# An antibody Fv against a putative quinol monooxygenase

The target was a putative quinol monooxygenase from Maridesulfovibrio sp., possibly a single domain of it. The site was mostly helical, with neighbouring loop and strand residues around its edges.

Target sequence: MTARIKAKSGCVDELRARLEKSVGGCAGQEGLLIYYLHQDKDDPALFMVYGHFSSEASYRMHMDSELLRKTYDDIVGLVESLPEVKFWTMLEKTGV

Starting heavy and light chains: VH: EVQLVESGGGLVQPGGSLRLSCAASGFTDKHPPMNWVRQAPGKGLEWVSYINSLWGITYYADSVKGRFTISRDNAKNSLYLQMNSLRAEDTAVYYCARNGRYRVNGGEYFTIEYWGQGTLVTVSS VL: DIVMTQSPLSLPVTPGEPASISCRSSQSLRTEYGIDLLDWYLQKPGQSPQLLIYLASNRLSGVPDRFSGSGSGTDFTLKISRVEAEDVGVYYCMQHEDLYTFGQGTRLEIK

This is the structural model for those sequences.
Amino acid sequence: MTARIKAKSGCVDELRARLEKSVGGCAGQEGLLIYYLHQDKDDPALFMVYGHFSSEASYRMHMDSELLRKTYDDIVGLVESLPEVKFWTMLEKTGV
Amino acid sequence: EVQLVESGGGLVQPGGSLRLSCAASGFTDKHPPMNWVRQAPGKGLEWVSYINSLWGITYYADSVKGRFTISRDNAKNSLYLQMNSLRAEDTAVYYCARNGRYRVNGGEYFTIEYWGQGTLVTVSS
Amino acid sequence: DIVMTQSPLSLPVTPGEPASISCRSSQSLRTEYGIDLLDWYLQKPGQSPQLLIYLASNRLSGVPDRFSGSGSGTDFTLKISRVEAEDVGVYYCMQHEDLYTFGQGTRLEIK
Repeated sequence: MTARIKAKSGCVDELRARLEKSVGGCAGQEGLLIYYLHQDKDDPALFMVYGHFSSEASYRMHMDSELLRKTYDDIVGLVESLPEVKFWTMLEKTGV
Repeated sequence: EVQLVESGGGLVQPGGSLRLSCAASGFTDKHPPMNWVRQAPGKGLEWVSYINSLWGITYYADSVKGRFTISRDNAKNSLYLQMNSLRAEDTAVYYCARNGRYRVNGGEYFTIEYWGQGTLVTVSS
Repeated sequence: DIVMTQSPLSLPVTPGEPASISCRSSQSLRTEYGIDLLDWYLQKPGQSPQLLIYLASNRLSGVPDRFSGSGSGTDFTLKISRVEAEDVGVYYCMQHEDLYTFGQGTRLEIK
């Protein structure tokens, strides 16, 4: 899963702080294998979350969780639109 | 005290469009995931579409992809199904359905728990 | 695509006797934390479906204790220890490991 998030003008620093807190708060959540926050190197208002879930059900449960409901409340006024989400099939991986 | 009320069903010709609505009331858990489930006359249950609580994430059964659009208005506690390019095989009672939340072993789980009474859609020439 | 298969599809039962309904999935419904994403519903004649059992074996509040769910992974069973007239209807299993899929239904009738 990838989620693209664009900050409103003047909201970059606050959005980044809220997203960092949200991602950190997801530690140990069931079925969440990878959850990495990125900022675009050229556009500081553009963020991307890379997520890897154990199943489609674990993704649905994550997105409806109380933590993600709080994240919505924290960021909905700071973003141009709701995150643009894409799903991927992992074909190969390397590393540890 | 929990109530789901569907409306907007009726008779429509093939190729036509129809918009279903569902009004929700009495909920203590705000903005759960919601679904549309249909049942053709004399047939079993078929899941149609899902929308999550807040993030606008939607899923569709293959049989309706590209023709149906689920949406919600959380301020009005309402769920909608826009149905386009209707076919005879879309004839069914359409149920508005709401997920319940269950906490098991520190995890949050959701299942379809609450159902409306249904609204009949008939697609016939 | 997960296929859900119920048996039997028709179940005539004498009142007071037990009933057993089988549900089998084409793929495991068990999460890595040991929770089975399978639910059981009853649709009484002329009514909307109602949830009976969630997550394979958990009885919803208000459901009589004569109903029980068991099984794991791919094979699940709903049991009614003593069938009553009010239990007449169609029973559905539903998986929610990969979106939602209902079984074909099992019609329980009093003979």

All structures and mutation effects here were inferred by computation, and none was measured. Numbering is sequential along each chain rather than by an antibody scheme. Each trial was made on the running best, initially the starting design, and its mutations were carried forward only where stated.

## The heavy-chain loops and the target helices

In trial 1, heavy-chain G56R and I57W left the predicted hold on the target looser than the running best. In CDR-H2, R56 reached target L82, while W57 still lay against target Y59 but exchanged M63 for V85. Heavy-chain S53 and R101 lost their hydrogen bonds to target D64, though N52 gained one. The added bulk may have shifted the loop.

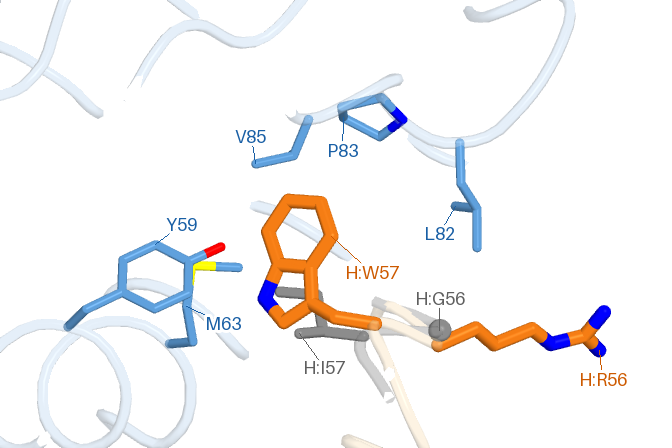
Heavy-chain I57W and G56R near target Y59, M63, L82 and V85, with old side chains gray, new ones orange and target residues blue. These views use one predicted model apiece and draw its polar contacts as dashes; only those that persist from model to model count as bonds in the text.

Trial 2 compared heavy-chain R101A plus light-chain E97D with the running best, and predicted binding was judged equivalent. Alanine gave up a hydrogen bond to the backbone of target D64 but also removed a positive charge near target R69, effects that may have cancelled. Light-chain D97 kept the backbone hydrogen bond to target A57, which needs no particular side chain.

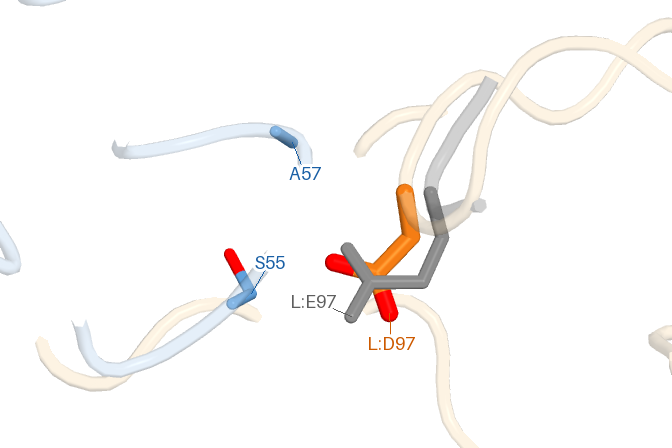
Light-chain E97D beside target S55 and A57.

For heavy-chain L54D and G56N, in trial 3, the computed result was parity with the running best. L54 had rested against target R69 and Y72; aspartate stayed against Y72 and formed a salt bridge with R69. Heavy-chain N56 only grazed target L82. The new charge pair may merely have repaid the loss of a hydrophobic side chain.

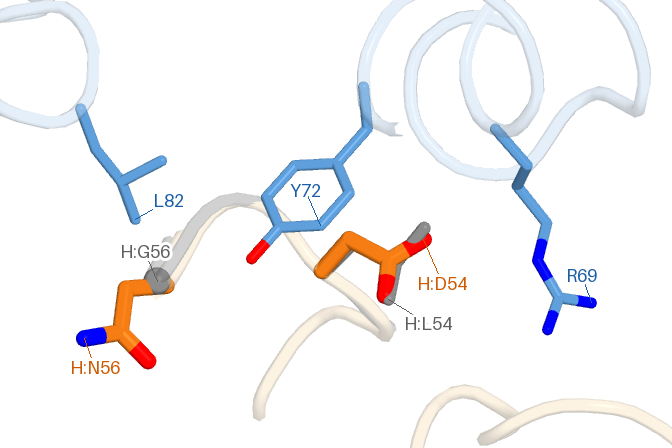
Heavy-chain L54D and G56N with target R69, Y72 and L82.

Trial 4 introduced heavy-chain D29F and K30R, which tightened the predicted hold. In CDR-H1, F29 gave up the aspartate's salt bridge to target R69 and found no lasting partner. Position 30 exchanged a backbone hydrogen bond to R69 for a salt bridge with target D73, despite the like charge of R69 nearby. Heavy-chain N52 also replaced S53 as a partner of target D64 and bonded to the M63 backbone. Either change in bonding could have helped. Both mutations were carried forward.

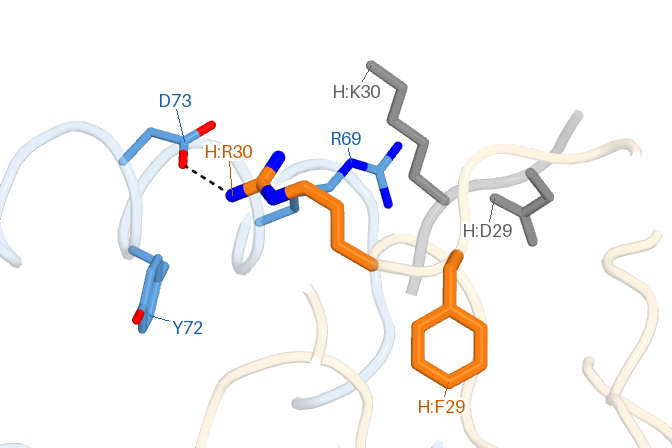
Heavy-chain K30R and D29F near target R69, Y72 and D73.

Trial 5 combined heavy-chain N52L with light-chain L37P, and predicted binding was judged far worse. The complex could not be modelled with confidence, so the new contacts were unknown. Leucine could not replace the asparagine's side-chain hydrogen bonds to target M63 and D64. Light-chain L37 had only brushed target A57, but proline may have distorted CDR-L1.

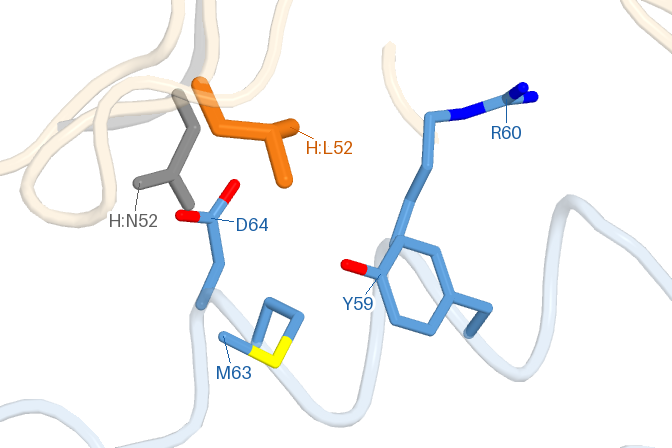
Heavy-chain N52L with target Y59, R60, M63 and D64.

## The light-chain CDR-L3 edge

With light-chain H96W, E97W and D98E, trial 6 gave a predicted gain over the running best. Positions 96 and 97 kept their backbone hydrogen bonds to target R60 and A57, and the tryptophans added contact with target M61 and S55, respectively. D98 had sat near the like charge of target E56, whereas E98 only skimmed E56 and R60. Broader packing and less repulsion were both plausible causes. All three mutations were carried forward.

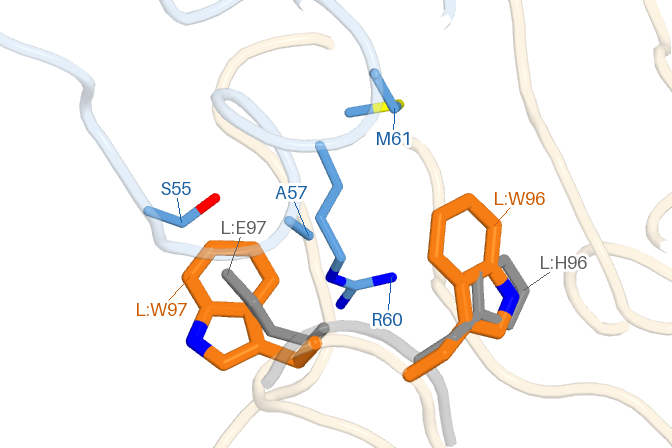
Light-chain H96W and E97W with target S55, A57, R60 and M61.

## Around target D64 and R69

In trial 7, heavy-chain R30I and R101I loosened the predicted hold. In the running best, these arginines formed salt bridges with target D73 and E66, respectively, while the isoleucines made only glancing contact with target R69. Hydrogen bonding to target D64 also passed from heavy-chain N52 back to S53. Losing the charge pairs probably cost more than the isoleucines returned.

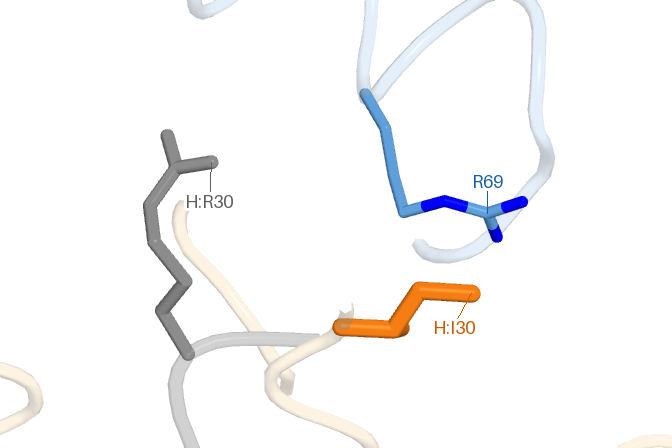
Heavy-chain R30I near target R69, with the old binder laid onto the new pose.

The heavy-chain H31E and Y59H variant of trial 8 was judged equivalent in predicted binding. E31 lay against target R69 as the histidine had, without forming a salt bridge. Heavy-chain H59 had less contact with target R60 than the tyrosine, while light-chain E32 and L99 picked up target E30 and E56. Small gains and losses may have balanced.

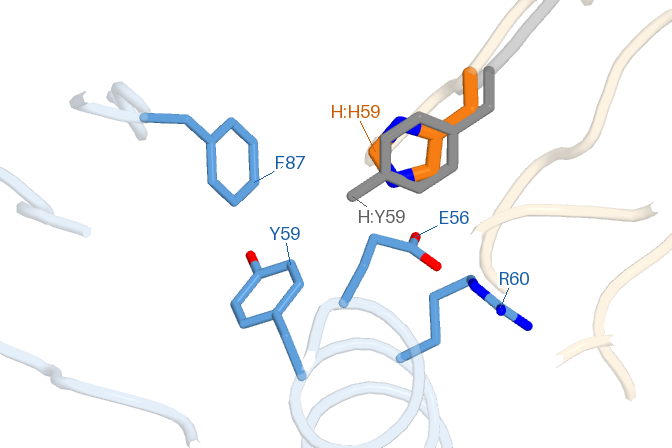
Heavy-chain Y59H near target E56, Y59, R60 and F87.

Heavy-chain H31Y, N52L and E108L, in trial 9, produced a large predicted loss. Y31 added a hydrogen bond to target D73, but L52 offered only nonpolar contact with target M63 in place of bonds to M63 and D64. Heavy-chain Y50 lost its bond to D64 as well, and L108 left target S65. Both variants containing N52L had fallen sharply, suggesting a need for a polar partner here, though neither isolated the mutation.

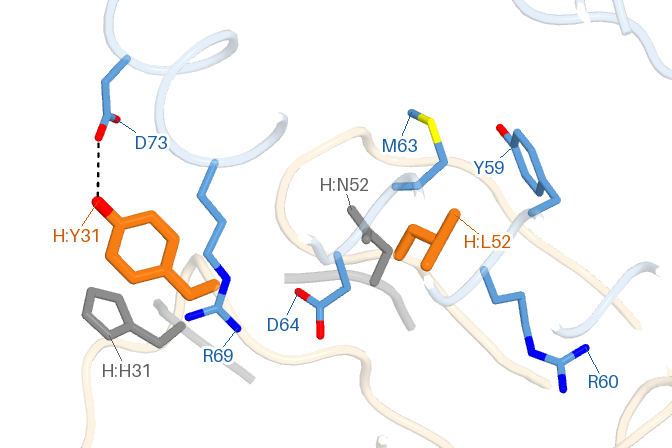
Heavy-chain N52L and H31Y with target M63, D64, R69 and D73.

## CDR-H3 and the neighbouring loops

Trial 10 made heavy-chain P33N, S53Y and Y109F, leaving the predicted hold much looser. N33 added a hydrogen bond to target D64, where proline had simply rested, but heavy-chain Y50 lost its own bond to D64. Y53 found no stable partner. F109 stayed against target E30 and M61, but without the hydroxyl it could not hydrogen-bond to E30. Either disruption could have contributed.

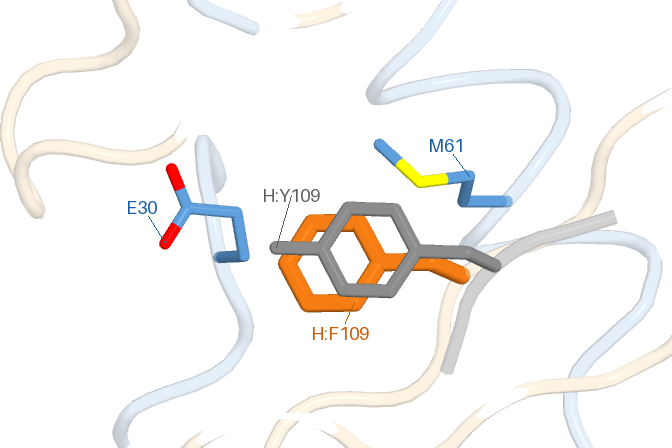
Heavy-chain Y109F beside target E30 and M61.

Trial 11 paired heavy-chain P33L with Y109V, and predicted binding was judged far worse. L33 sat against target D64 as proline had. V109 lost both the hydrogen bond and the ring contact with target E30, and scarcely reached M61. This again pointed to the tyrosine, although both trials had also put a larger residue at heavy-chain position 33.

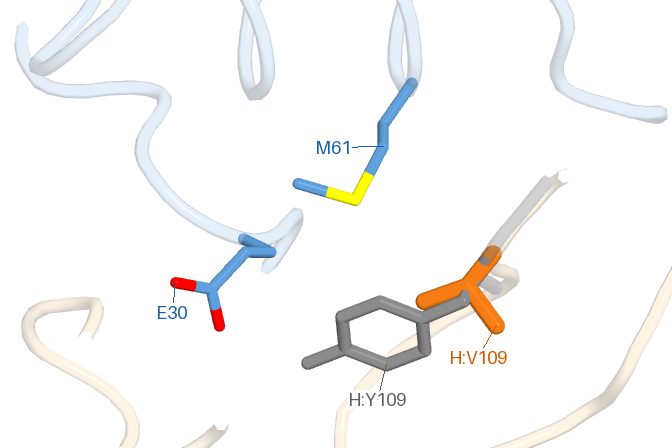
Heavy-chain Y109V with target E30 and M61.

For heavy-chain R30Y, L54I and I57S, in trial 12, the computed result was a large loss. Y30 gave up the salt bridge to target D73, and S57 no longer reached target Y59 and M63. I54 preserved the leucine's contacts with target R69 and Y72, making the other two mutations the likelier causes.

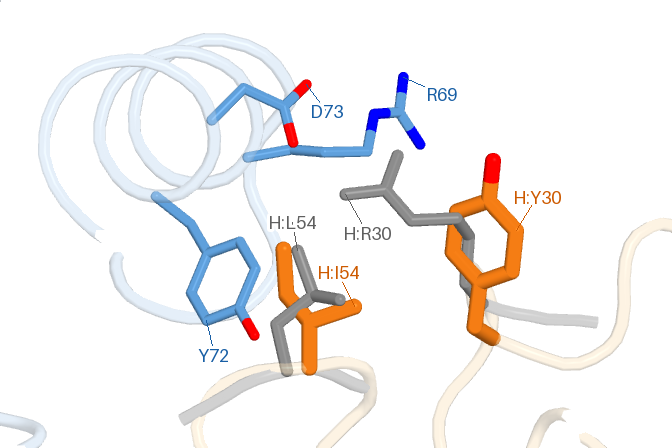
Heavy-chain L54I and R30Y near target R69, Y72 and D73.

In trial 13, heavy-chain E108Q and F110G weakened the predicted hold. Q108 moved from target S65 and the like charge of E66 to M61 and D64, but glycine removed the ring that had covered those two residues. Heavy-chain R101 lost its salt bridge to target E66, and heavy-chain Y109 and light-chain T31 lost their bonds to target E30. The phenylalanine may have helped position the whole loop.

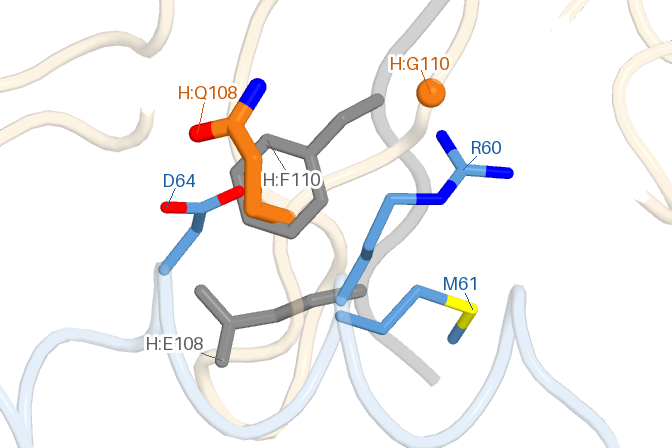
Heavy-chain E108Q and F110G with target R60, M61 and D64, the old binder laid onto the new pose.

## Both chains and the rim of the site

Trial 14 combined heavy-chain R30L and Y50L with light-chain L37Y, and predicted binding was judged worse. L30 traded the salt bridge to target D73 for a backbone hydrogen bond to R69. L50 lost the tyrosine's bond to target D64 and most of its contact with R60. Light-chain Y37 lay more fully against target A57, apparently too little to compensate.

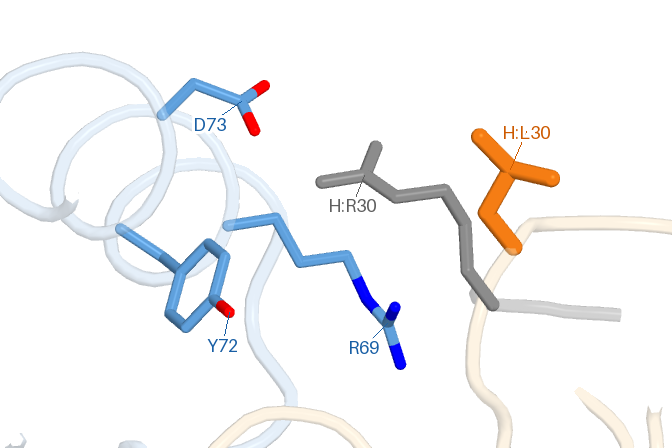
Heavy-chain R30L near target R69, Y72 and D73.

Heavy-chain E108V with light-chain W96I and W97F gave a predicted loss in trial 15. I96 kept the backbone bond to target R60 but lost contact with M61, and F97 lost both the S55 contact and the backbone bond to A57. V108 left target S65, and heavy-chain R101 and R103 lost their salt bridges to target E66. Reduced light-chain packing and a shift in CDR-H3 were both possible causes.

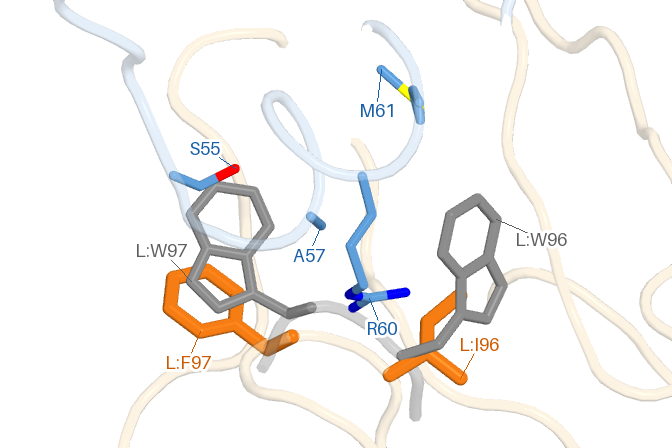
Light-chain W97F and W96I with target S55, A57, R60 and M61.

In trial 16, heavy-chain R30P with light-chain Y33F and E98D left the predicted hold looser. Light-chain F33 stayed against target E30 and made a backbone hydrogen bond to it. However, P30 could not pair with target D73, D98 brought back the repulsion with target E56, and heavy-chain N52 lost its bonds to target M63 and D64. These changes probably outweighed the new backbone bonds.

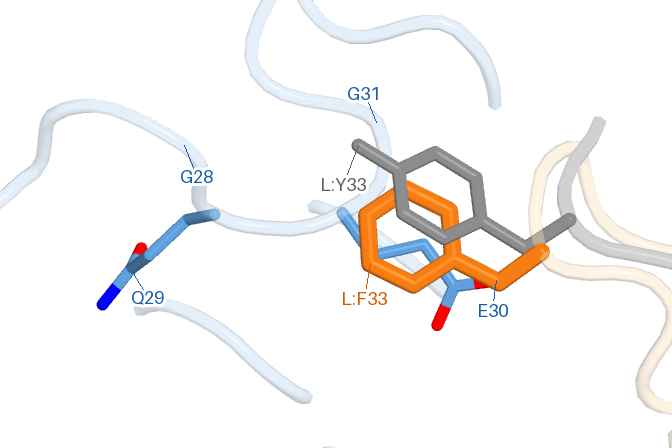
Light-chain Y33F beside target G28, Q29, E30 and G31.

Trial 17 made heavy-chain P33A and G107Q, and predicted binding was judged better. Alanine had less contact with target D64 than proline. Glycine had made no lasting contact, whereas Q107 hydrogen-bonded to the backbone of target G28 and E30 and lay against Q29 and E30. An amide suits exposed loop backbone, so the glutamine was the likelier contributor, though it was not tested alone. Both mutations were carried forward.

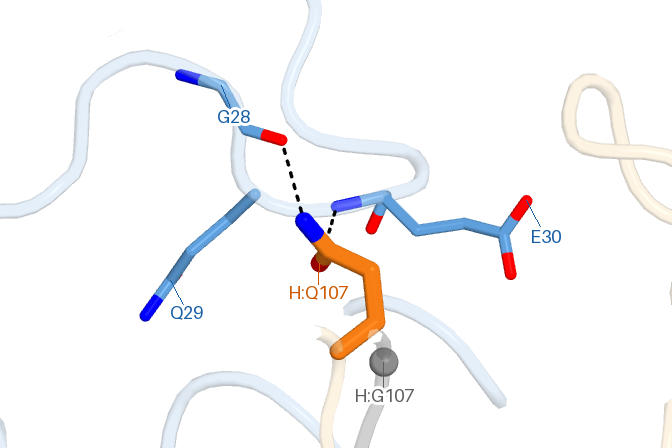
Heavy-chain G107Q with target G28, Q29 and E30.

## What the target wants from a binder

The best design overall came from trial 17, with heavy-chain D29F, K30R, P33A and G107Q and light-chain H96W, E97W and D98E. Its interface was modelled with confidence, and its predicted binding was far better than that of the starting design.

Final sequences: VH: EVQLVESGGGLVQPGGSLRLSCAASGFTFRHPAMNWVRQAPGKGLEWVSYINSLWGITYYADSVKGRFTISRDNAKNSLYLQMNSLRAEDTAVYYCARNGRYRVNGQEYFTIEYWGQGTLVTVSS VL: DIVMTQSPLSLPVTPGEPASISCRSSQSLRTEYGIDLLDWYLQKPGQSPQLLIYLASNRLSGVPDRFSGSGSGTDFTLKISRVEAEDVGVYYCMQWWELYTFGQGTRLEIK

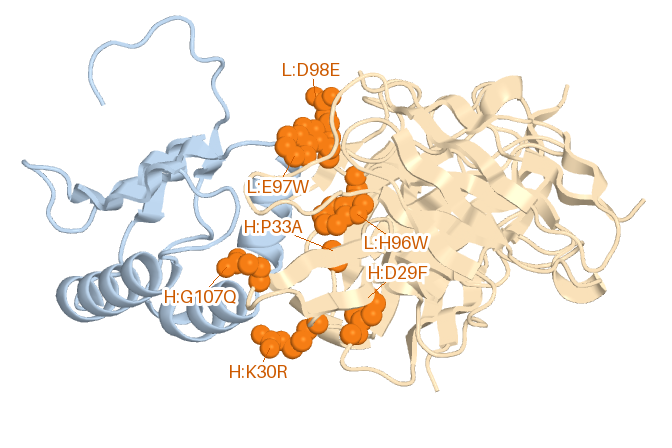
The whole final complex, with the target pale blue, the binder pale orange and side chains that differ from the start as orange spheres.

Every trial changed several residues, so preferences at single positions remained inferences. On the helices, the predictions favored hydrogen-bond donors for target D64, supplied by heavy-chain Y50 and N52. They also favored arginines for the acidic residues: heavy-chain R30 for target D73, and R101 and R103 for E66. Heavy-chain W55, never mutated, covered target M63, L68, T71, Y72, I75 and P83, next to the medium-sized hydrophobic I57.

Around target S55, A57 and M61, large aromatics were favored, namely light-chain W96 and W97 and heavy-chain F110. The target loop from G28 to E30 suited side chains that both pack and hydrogen-bond, such as heavy-chain Q107 and Y109. Heavy-chain positions 31, 54 and 59 appeared more tolerant.

The predictions argued against leucine at heavy-chain 52, uncharged replacements for heavy-chain R30, much larger or smaller residues at heavy-chain 57, and trimming the interface aromatics at heavy-chain 50, 109 and 110 or light-chain 96 and 97. More tentatively, they disfavored larger residues at heavy-chain 33, replacing heavy-chain E108, and aspartate at light-chain 98 beside target E56.